Designing a nanobody against the Pru domain of Rpn1302

An isoleucine on a strand of the target gave this site its character, offering a binder both a greasy side chain and an available backbone. Aromatic residues lay around it, flanked by acidic and polar ones. The target was the Pru domain of Rpn1302, a Schizosaccharomyces pombe homolog of the proteasomal ubiquitin receptor ADRM1.

Target sequence: RGKYGLVSVKAGKLQRKPGTNILQADHRKGVIYMQMASDELLHFYWKERARVSREVEDDYIIFPEEAEFIKIDECTTGRVYALKFKSSSQIHFYWMQEYSDEKDKETASLINQLIADP

Starting nanobody: DVQLVESGGGLVQPGGSLRLSCAASGFTSSGYILGWFRQAPGKEREFIGAIAWSRASTFYAISEKGRFTISRDNSKNTLYLQMNSLRPEDTAVYYCAKFRSGDIRSVDSYNYWGQGTLVTVSS

In silico complex, binder last:
Amino acid sequence: RGKYGLVSVKAGKLQRKPGTNILQADHRKGVIYMQMASDELLHFYWKERARVSREVEDDYIIFPEEAEFIKIDECTTGRVYALKFKSSSQIHFYWMQEYSDEKDKETASLINQLIADP
Amino acid sequence: DVQLVESGGGLVQPGGSLRLSCAASGFTSSGYILGWFRQAPGKEREFIGAIAWSRASTFYAISEKGRFTISRDNSKNTLYLQMNSLRPEDTAVYYCAKFRSGDIRSVDSYNYWGQGTLVTVSS
């Protein structure tokens, strides 16, 4: 696979302000990537791109069909997606940082294909 | 239905050791992860560690590195927590939990919980 595994996309994080629908951007340049790690589990990672260490900031384990990566259409000014877990209230928001949005939909589709059948 | 039953808690002196067990039943598949949490008086539940069915993967909280060991007996469907060099601050109710998905360290990622077993570390 490539440098970051099965799929990778430049993306930053956003945080939902508690008790509101307001998302506040983390302005760092980051990357989402997914791997079937040595533990034989599907991992969804986030890390800052400038960081040389292999240590990730976020590491989510996803069993088949337990999450979905969906575009947040209500955010008309951004390329915002969410990783939403189906069996809990866990949701994590991202904004795409690739130079062009041309591949955003294709990337999201691949992420969802990997979640369905890694 | 999924059931998790912890046992092995009790009173132990500082510096001592204790082995906790979690009997697990009711799973519809063999591909699952079980974890250990604890809750000290007045505190929130704290992740200790987890282990996957294959035992190829263990996950430990950074603070518990070196003193606690998680293991699993697949033939008995039992999860273990070996605790060594116990300290008074290890006093807590210890919980076994079944992971569903998400951040392995987050309480929100676990959907079934045992009733807990009390460990008291005191002179």

Residues are numbered sequentially along each chain, without an antibody numbering scheme. All structures and binding outcomes here were computed, and none was measured.

At the start, the binder's Phe59 in CDR2 and Phe99 and Ile104 in CDR3 rested against that isoleucine, Ile61, while Ser101 and Gly102 hydrogen-bonded to its backbone. Binder Arg100 formed a salt bridge with target Glu66. Each variant was built on the best design so far, called the baseline, and compared with it.

1. R100H, in CDR3, likely made the nanobody a looser binder, and the baseline stood. Arginine had paired with target Glu66 and hydrogen-bonded to Ser87. Histidine, shorter and mostly uncharged, hydrogen-bonded to both but made no salt bridge. New hydrogen bonds appeared elsewhere, while binder Phe59 left target Ile61 and binder Ser101 left Glu66. The cost may have come from this wider rearrangement as much as from the lost charge.

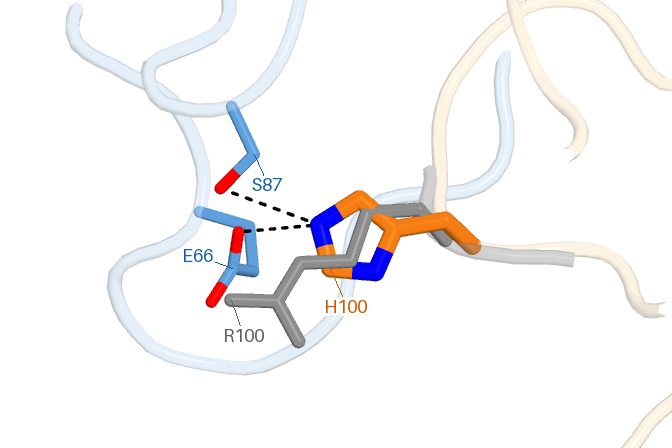
R100H beside target Glu66 and Ser87, with the old side chain gray, the new one orange and target residues blue. Throughout, dashed lines are the polar contacts of just the one model drawn; only those that persist from model to model count as bonds in the text.

2. The thing to know about R55K is that it was predicted to strengthen the interaction, so it entered the baseline. Arginine at this CDR2 position had found no steady partner, whereas lysine lay against target Glu40 and formed a salt bridge. A positive charge suits that acidic patch, although removing arginine's bulky head may have mattered more than the new pairing.

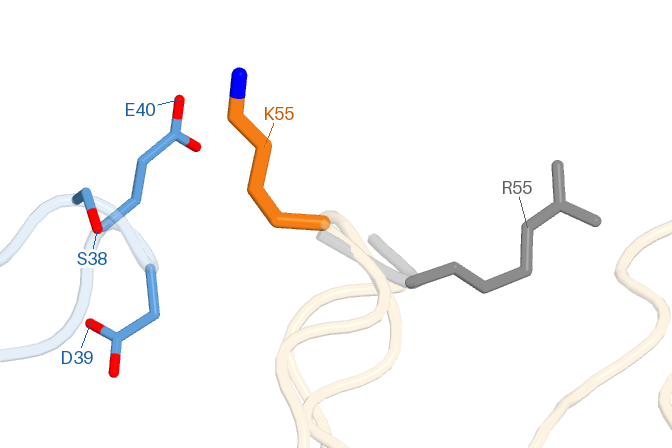
R55K beside target Ser38, Asp39 and Glu40.

3. With Y32F, R100A and D108E, predicted affinity stayed about where it was, and the swaps were not kept. Binder position 32, in CDR1, had no steady contact either way. Ala100 gave up the bonds to target Glu66 and Ser87, and binder Ser101 lost its bond to the Ile61 backbone, while the longer Glu108 settled against target Gln90. Either the other swaps compensated, or the Arg100 salt bridge was worth less than it looked.

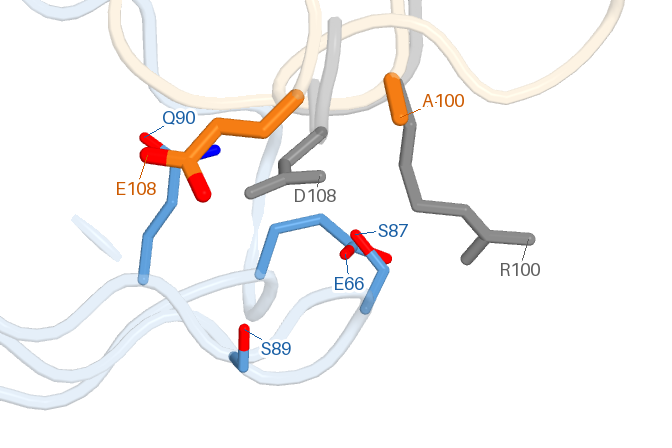
R100A and D108E with target Glu66, Ser87, Ser89 and Gln90.

4. Once F59L, R100N and D103Y were made, the binder was expected to grip far more loosely than the baseline, which was retained. The old residues had touched target Ile61, Glu66 and Ser87, and Tyr60, respectively. The variant could not be placed reliably on the target, so its contacts could not show which swap did the harm.

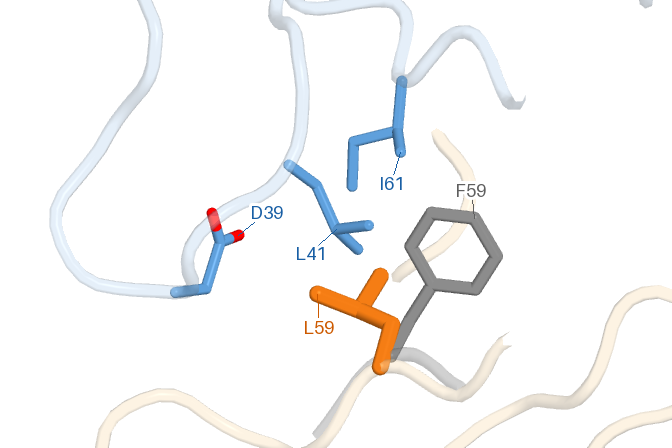
F59L near target Asp39, Leu41 and Ile61, with the old binder laid onto the new pose.

5. K55Q, G102Y and S109T likely made a much looser binder, and were dropped. The nanobody sat differently: its Gln55 moved to target Tyr60, Ile61 and Phe85, its Tyr102 bonded to target Ser38, Asp39 and Arg54, and its Thr109 lacked serine's bond to Gln90. Gly102 had lain backbone to backbone with target Ile61. Such a close approach may leave no room for a ring, though that swap was never tested alone.

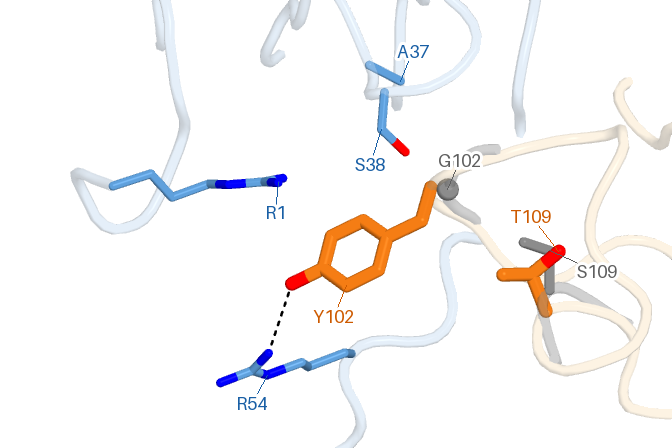
G102Y and S109T with target Arg1, Ala37, Ser38 and Arg54, the old binder overlaid on the new pose.

6. The point about S54K with F59T is that the pair slightly weakened the modelled interaction, leaving the baseline in place. In CDR2, Lys54 gained a salt bridge to target Glu40, but the small Thr59 no longer reached Ile61 as phenylalanine had. Binder Arg100 also lost its pairing with Glu66 and moved its hydrogen bond to the Ser87 backbone. The losses apparently just outweighed the gain.

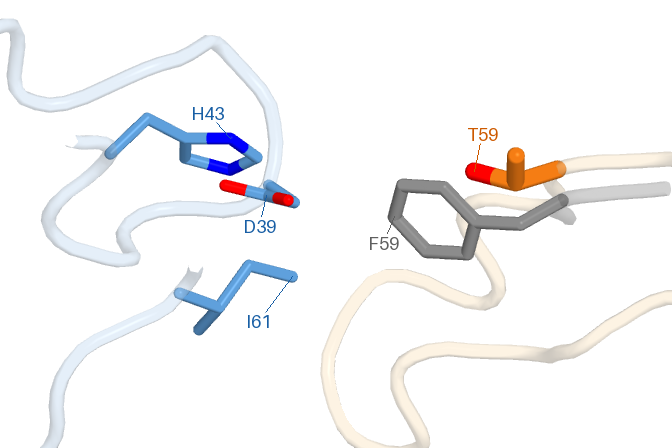
F59T beside target Asp39, His43 and Ile61.

7. With K55R and S109G, computed affinity fell, and neither swap was carried forward. This time Arg55 kept the salt bridge to target Glu40. Gly109, in CDR3, had no hydroxyl to bond with target Gln90, and binder Ser101 lost its bond to the Ile61 backbone. The result agreed with the earlier preference for lysine over arginine, but the missing hydrogen bonds could also have contributed.

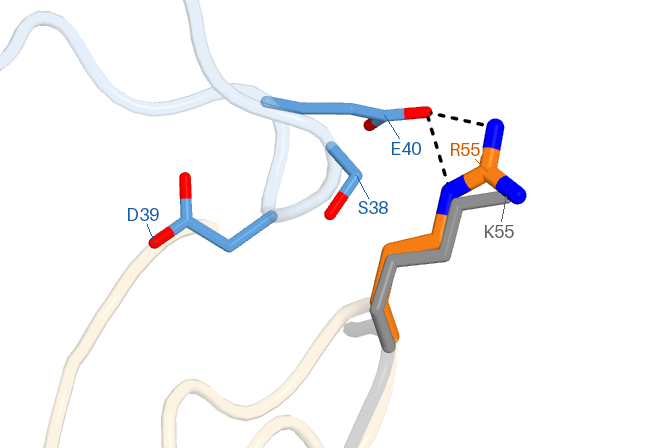
K55R beside target Ser38, Asp39 and Glu40.

8. Once I33F, F99S and D103N were in place, the predicted grip was looser, so the baseline held. In CDR1, Phe33 kept isoleucine's contacts with target Ile61 and Phe63 but not Leu41, and in CDR3 Asn103 still lay against Tyr60. Ser99 lost the ring's contacts with Ile61 and Phe63, and binder Arg100 and Ser101 shed hydrogen bonds. A small polar residue at 99 plausibly covered this hydrophobic patch poorly, though its share could not be separated.

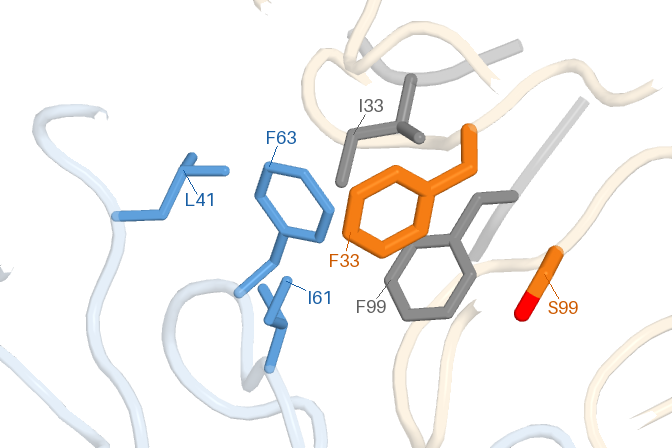
I33F and F99S with target Leu41, Ile61 and Phe63.

9. K55S likely made the binder neither tighter nor looser, and lysine stayed. Serine only grazed target Asp39 and Glu40, so the salt bridge disappeared at no evident cost. This suggested that the gain in variant 2 had come mainly from removing arginine. Surface salt bridges often yield little, because both charges must give up favorable contact with water.

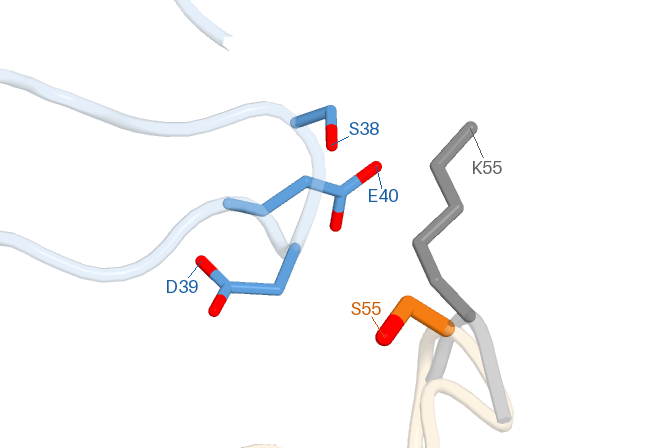
K55S beside target Ser38, Asp39 and Glu40.

10. The thing to know about Y32F with S57I is that they strengthened the predicted interaction, and both joined the baseline. Binder Phe32, like tyrosine, had no steady target partner. In CDR2, Ser57 had only brushed target Asp39, whereas the larger isoleucine nestled against it. Binder Ser101 gained a bond to the Phe63 backbone and lost its bond to Gln90, while Phe59 eased off Ile61. The contacts pointed toward Ile57, but an indirect effect of Phe32 remained possible.

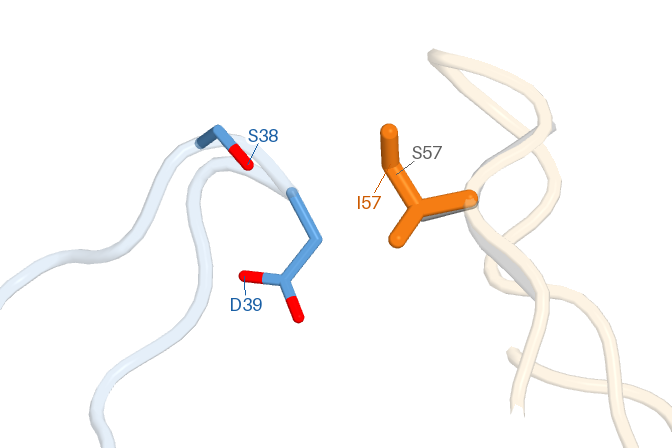
S57I beside target Ser38 and Asp39.

11. With G31V, F99Y and S101I, predicted affinity dropped steeply, and the variant was set aside. No trustworthy pose emerged, leaving only the old contacts as clues. Binder Gly31 had skimmed target Leu41 and Phe63, and Phe99 had covered Ile61 and Phe63, so added bulk or polarity might have fitted badly. Binder Ser101 had bonded to the backbone of Ile61 and Phe63, which an isoleucine side chain cannot do.

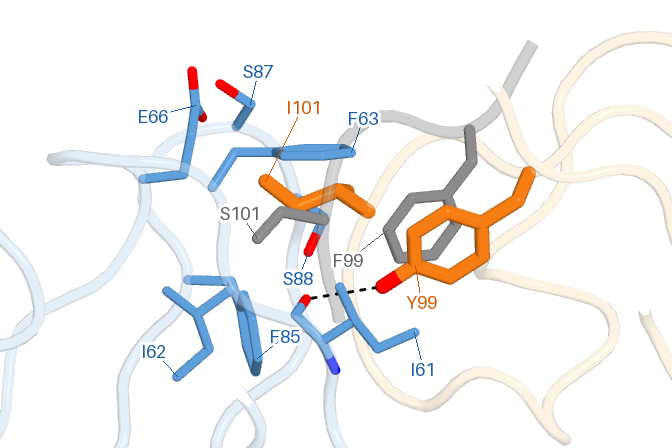
S101I and F99Y with target Ile61, Ile62, Phe63, Glu66, Phe85, Ser87 and Ser88.

12. Once F59Q, F99I and D108T were made, the expected grip was far looser, and the baseline was unchanged. Binder Phe59 and Asp108 had touched the target only lightly, while Phe99 had pressed against Ile61 and Phe63. Isoleucine branches close to the backbone and may have fitted position 99 poorly, but without a dependable pose this remained conjecture.

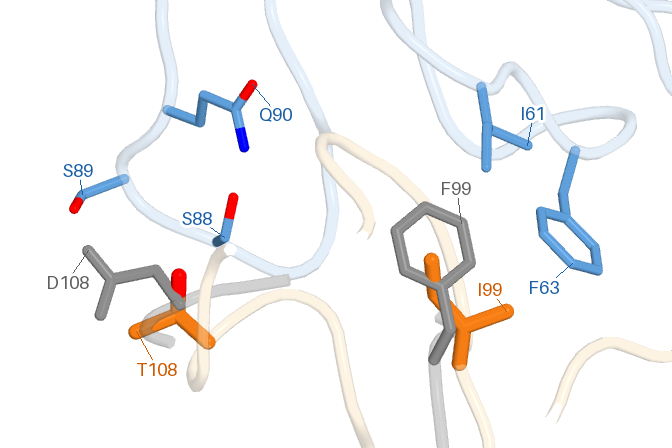
F99I and D108T with target Ile61, Phe63, Ser88, Ser89 and Gln90.

13. F99L and R100A likely made a far looser binder, and the pair was discarded. The old side chains had engaged target Ile61, Phe63, Glu66 and Ser87, and the variant found no convincing placement. Because R100A had been tolerated in variant 3, the fault could have lain with leucine, with altering both CDR3 neighbors together, or with the different background.

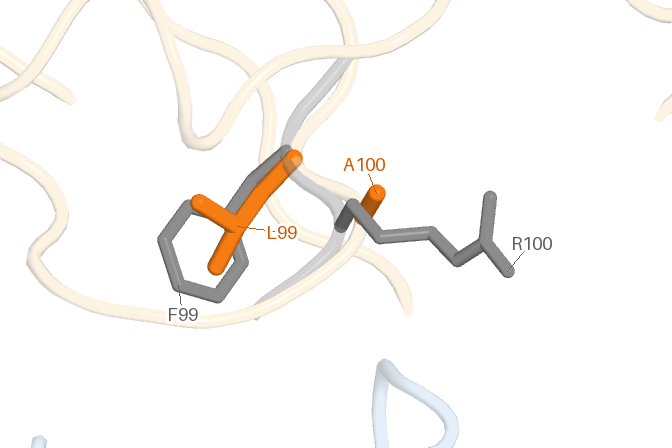
R100A and F99L with the old binder laid onto the new pose and no target residue close enough to draw.

14. The point about I33V with I104V is that they left the modelled interaction much as it was, and they were not adopted. Each trimmed a carbon from a hydrophobic binder side chain. Val33 drew away from target Leu41 and Ile61, while Val104 stayed in glancing contact with Asp59 and Ile61. Binder Ala52 now met Asp39, and Phe59 met His43 and Ile61, perhaps making up the difference.

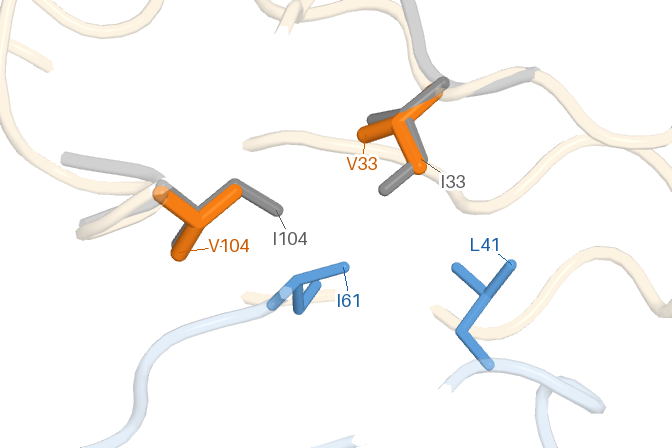
I33V and I104V with target Leu41 and Ile61.

15. With I33V, S54R and F99L, predicted affinity rose, giving a new baseline. Binder Arg54 formed a salt bridge with target Glu40, which serine had hardly reached. Val33 touched the target more lightly, and Leu99 still lay on Ile61 but no longer on Phe63. Binder Ala52, Phe59 and Ile104 closed onto Asp39, His43 and Ile61, respectively. The smaller side chains may have let the loops settle, but no swap could be credited alone. Leucine was evidently acceptable here, which suggested that variant 13 had suffered from its combination of residues.

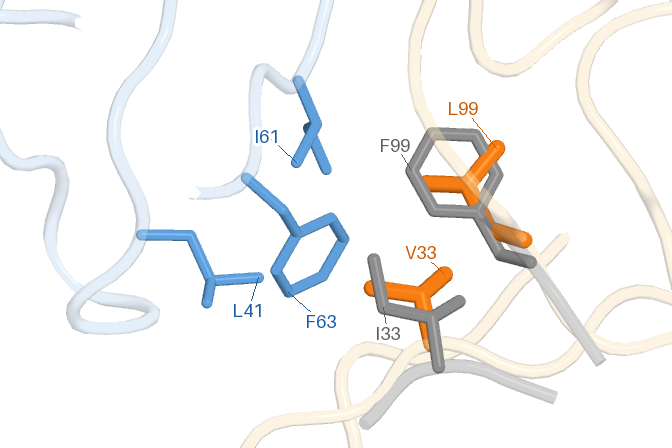
I33V and F99L with target Leu41, Ile61 and Phe63.

16. Once I57L was made, the binder was predicted to grip more loosely, so isoleucine remained. Both isomers lay against target Asp39. Binder Phe59 shifted from target His43 to Asp59, binder Arg100 stopped resting on Ser87, and binder Asp108 met Gln90. These exchanges did not clearly explain the loss, although isoleucine's stiffer, branched shape may have positioned CDR2 better.

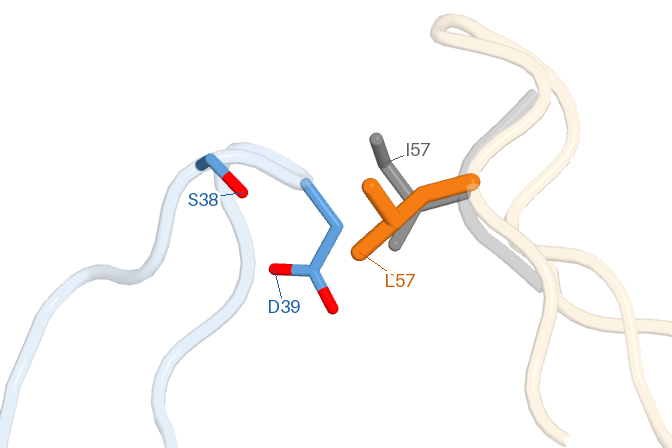
I57L beside target Ser38 and Asp39.

The best design was variant 15, carrying Y32F, I33V, S54R, R55K, S57I and F99L. It was predicted to bind far better than the start, with a confidently modelled interface.

Final nanobody: DVQLVESGGGLVQPGGSLRLSCAASGFTSSGFVLGWFRQAPGKEREFIGAIAWRKAITFYAISEKGRFTISRDNSKNTLYLQMNSLRPEDTAVYYCAKLRSGDIRSVDSYNYWGQGTLVTVSS

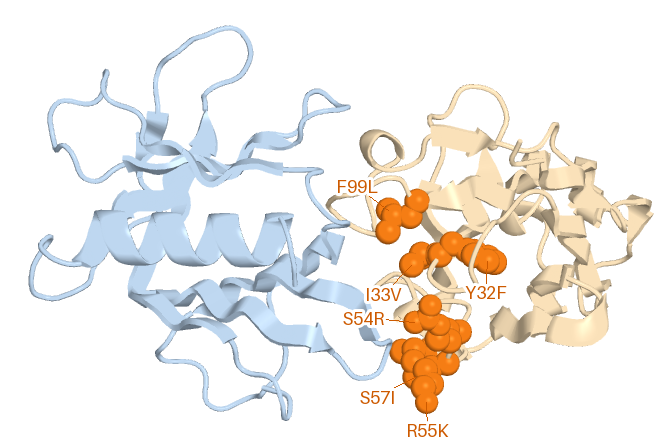
The whole final complex, with the target pale blue, the binder pale orange and side chains that differ from the start as orange spheres.

The predictions favored a CDR3 lying closely along target Ile61. That meant glycine at binder position 102 for backbone pairing, serine at 101 to bond with the backbone of Ile61 and Phe63, and hydrophobic cover from Ile104 and from leucine or phenylalanine at 99. Around this core, binder Arg100 paired with target Glu66, Asp103 rested on Tyr60, and Ser109 bonded to Gln90.

In CDR2, facing target Asp39 and Glu40, the predictions preferred isoleucine to leucine at 57 and lysine to arginine at 55, where serine did about as well as lysine. The best design also had a positive side chain at 54 and kept Phe59 against target His43. The predictions disfavored histidine at 100, along with variants that put bulk at 101 or 102, made 99 small and polar, or shrank 99 and 100 together. Apart from histidine, those warnings came from combined swaps and apply most safely to the combinations tested.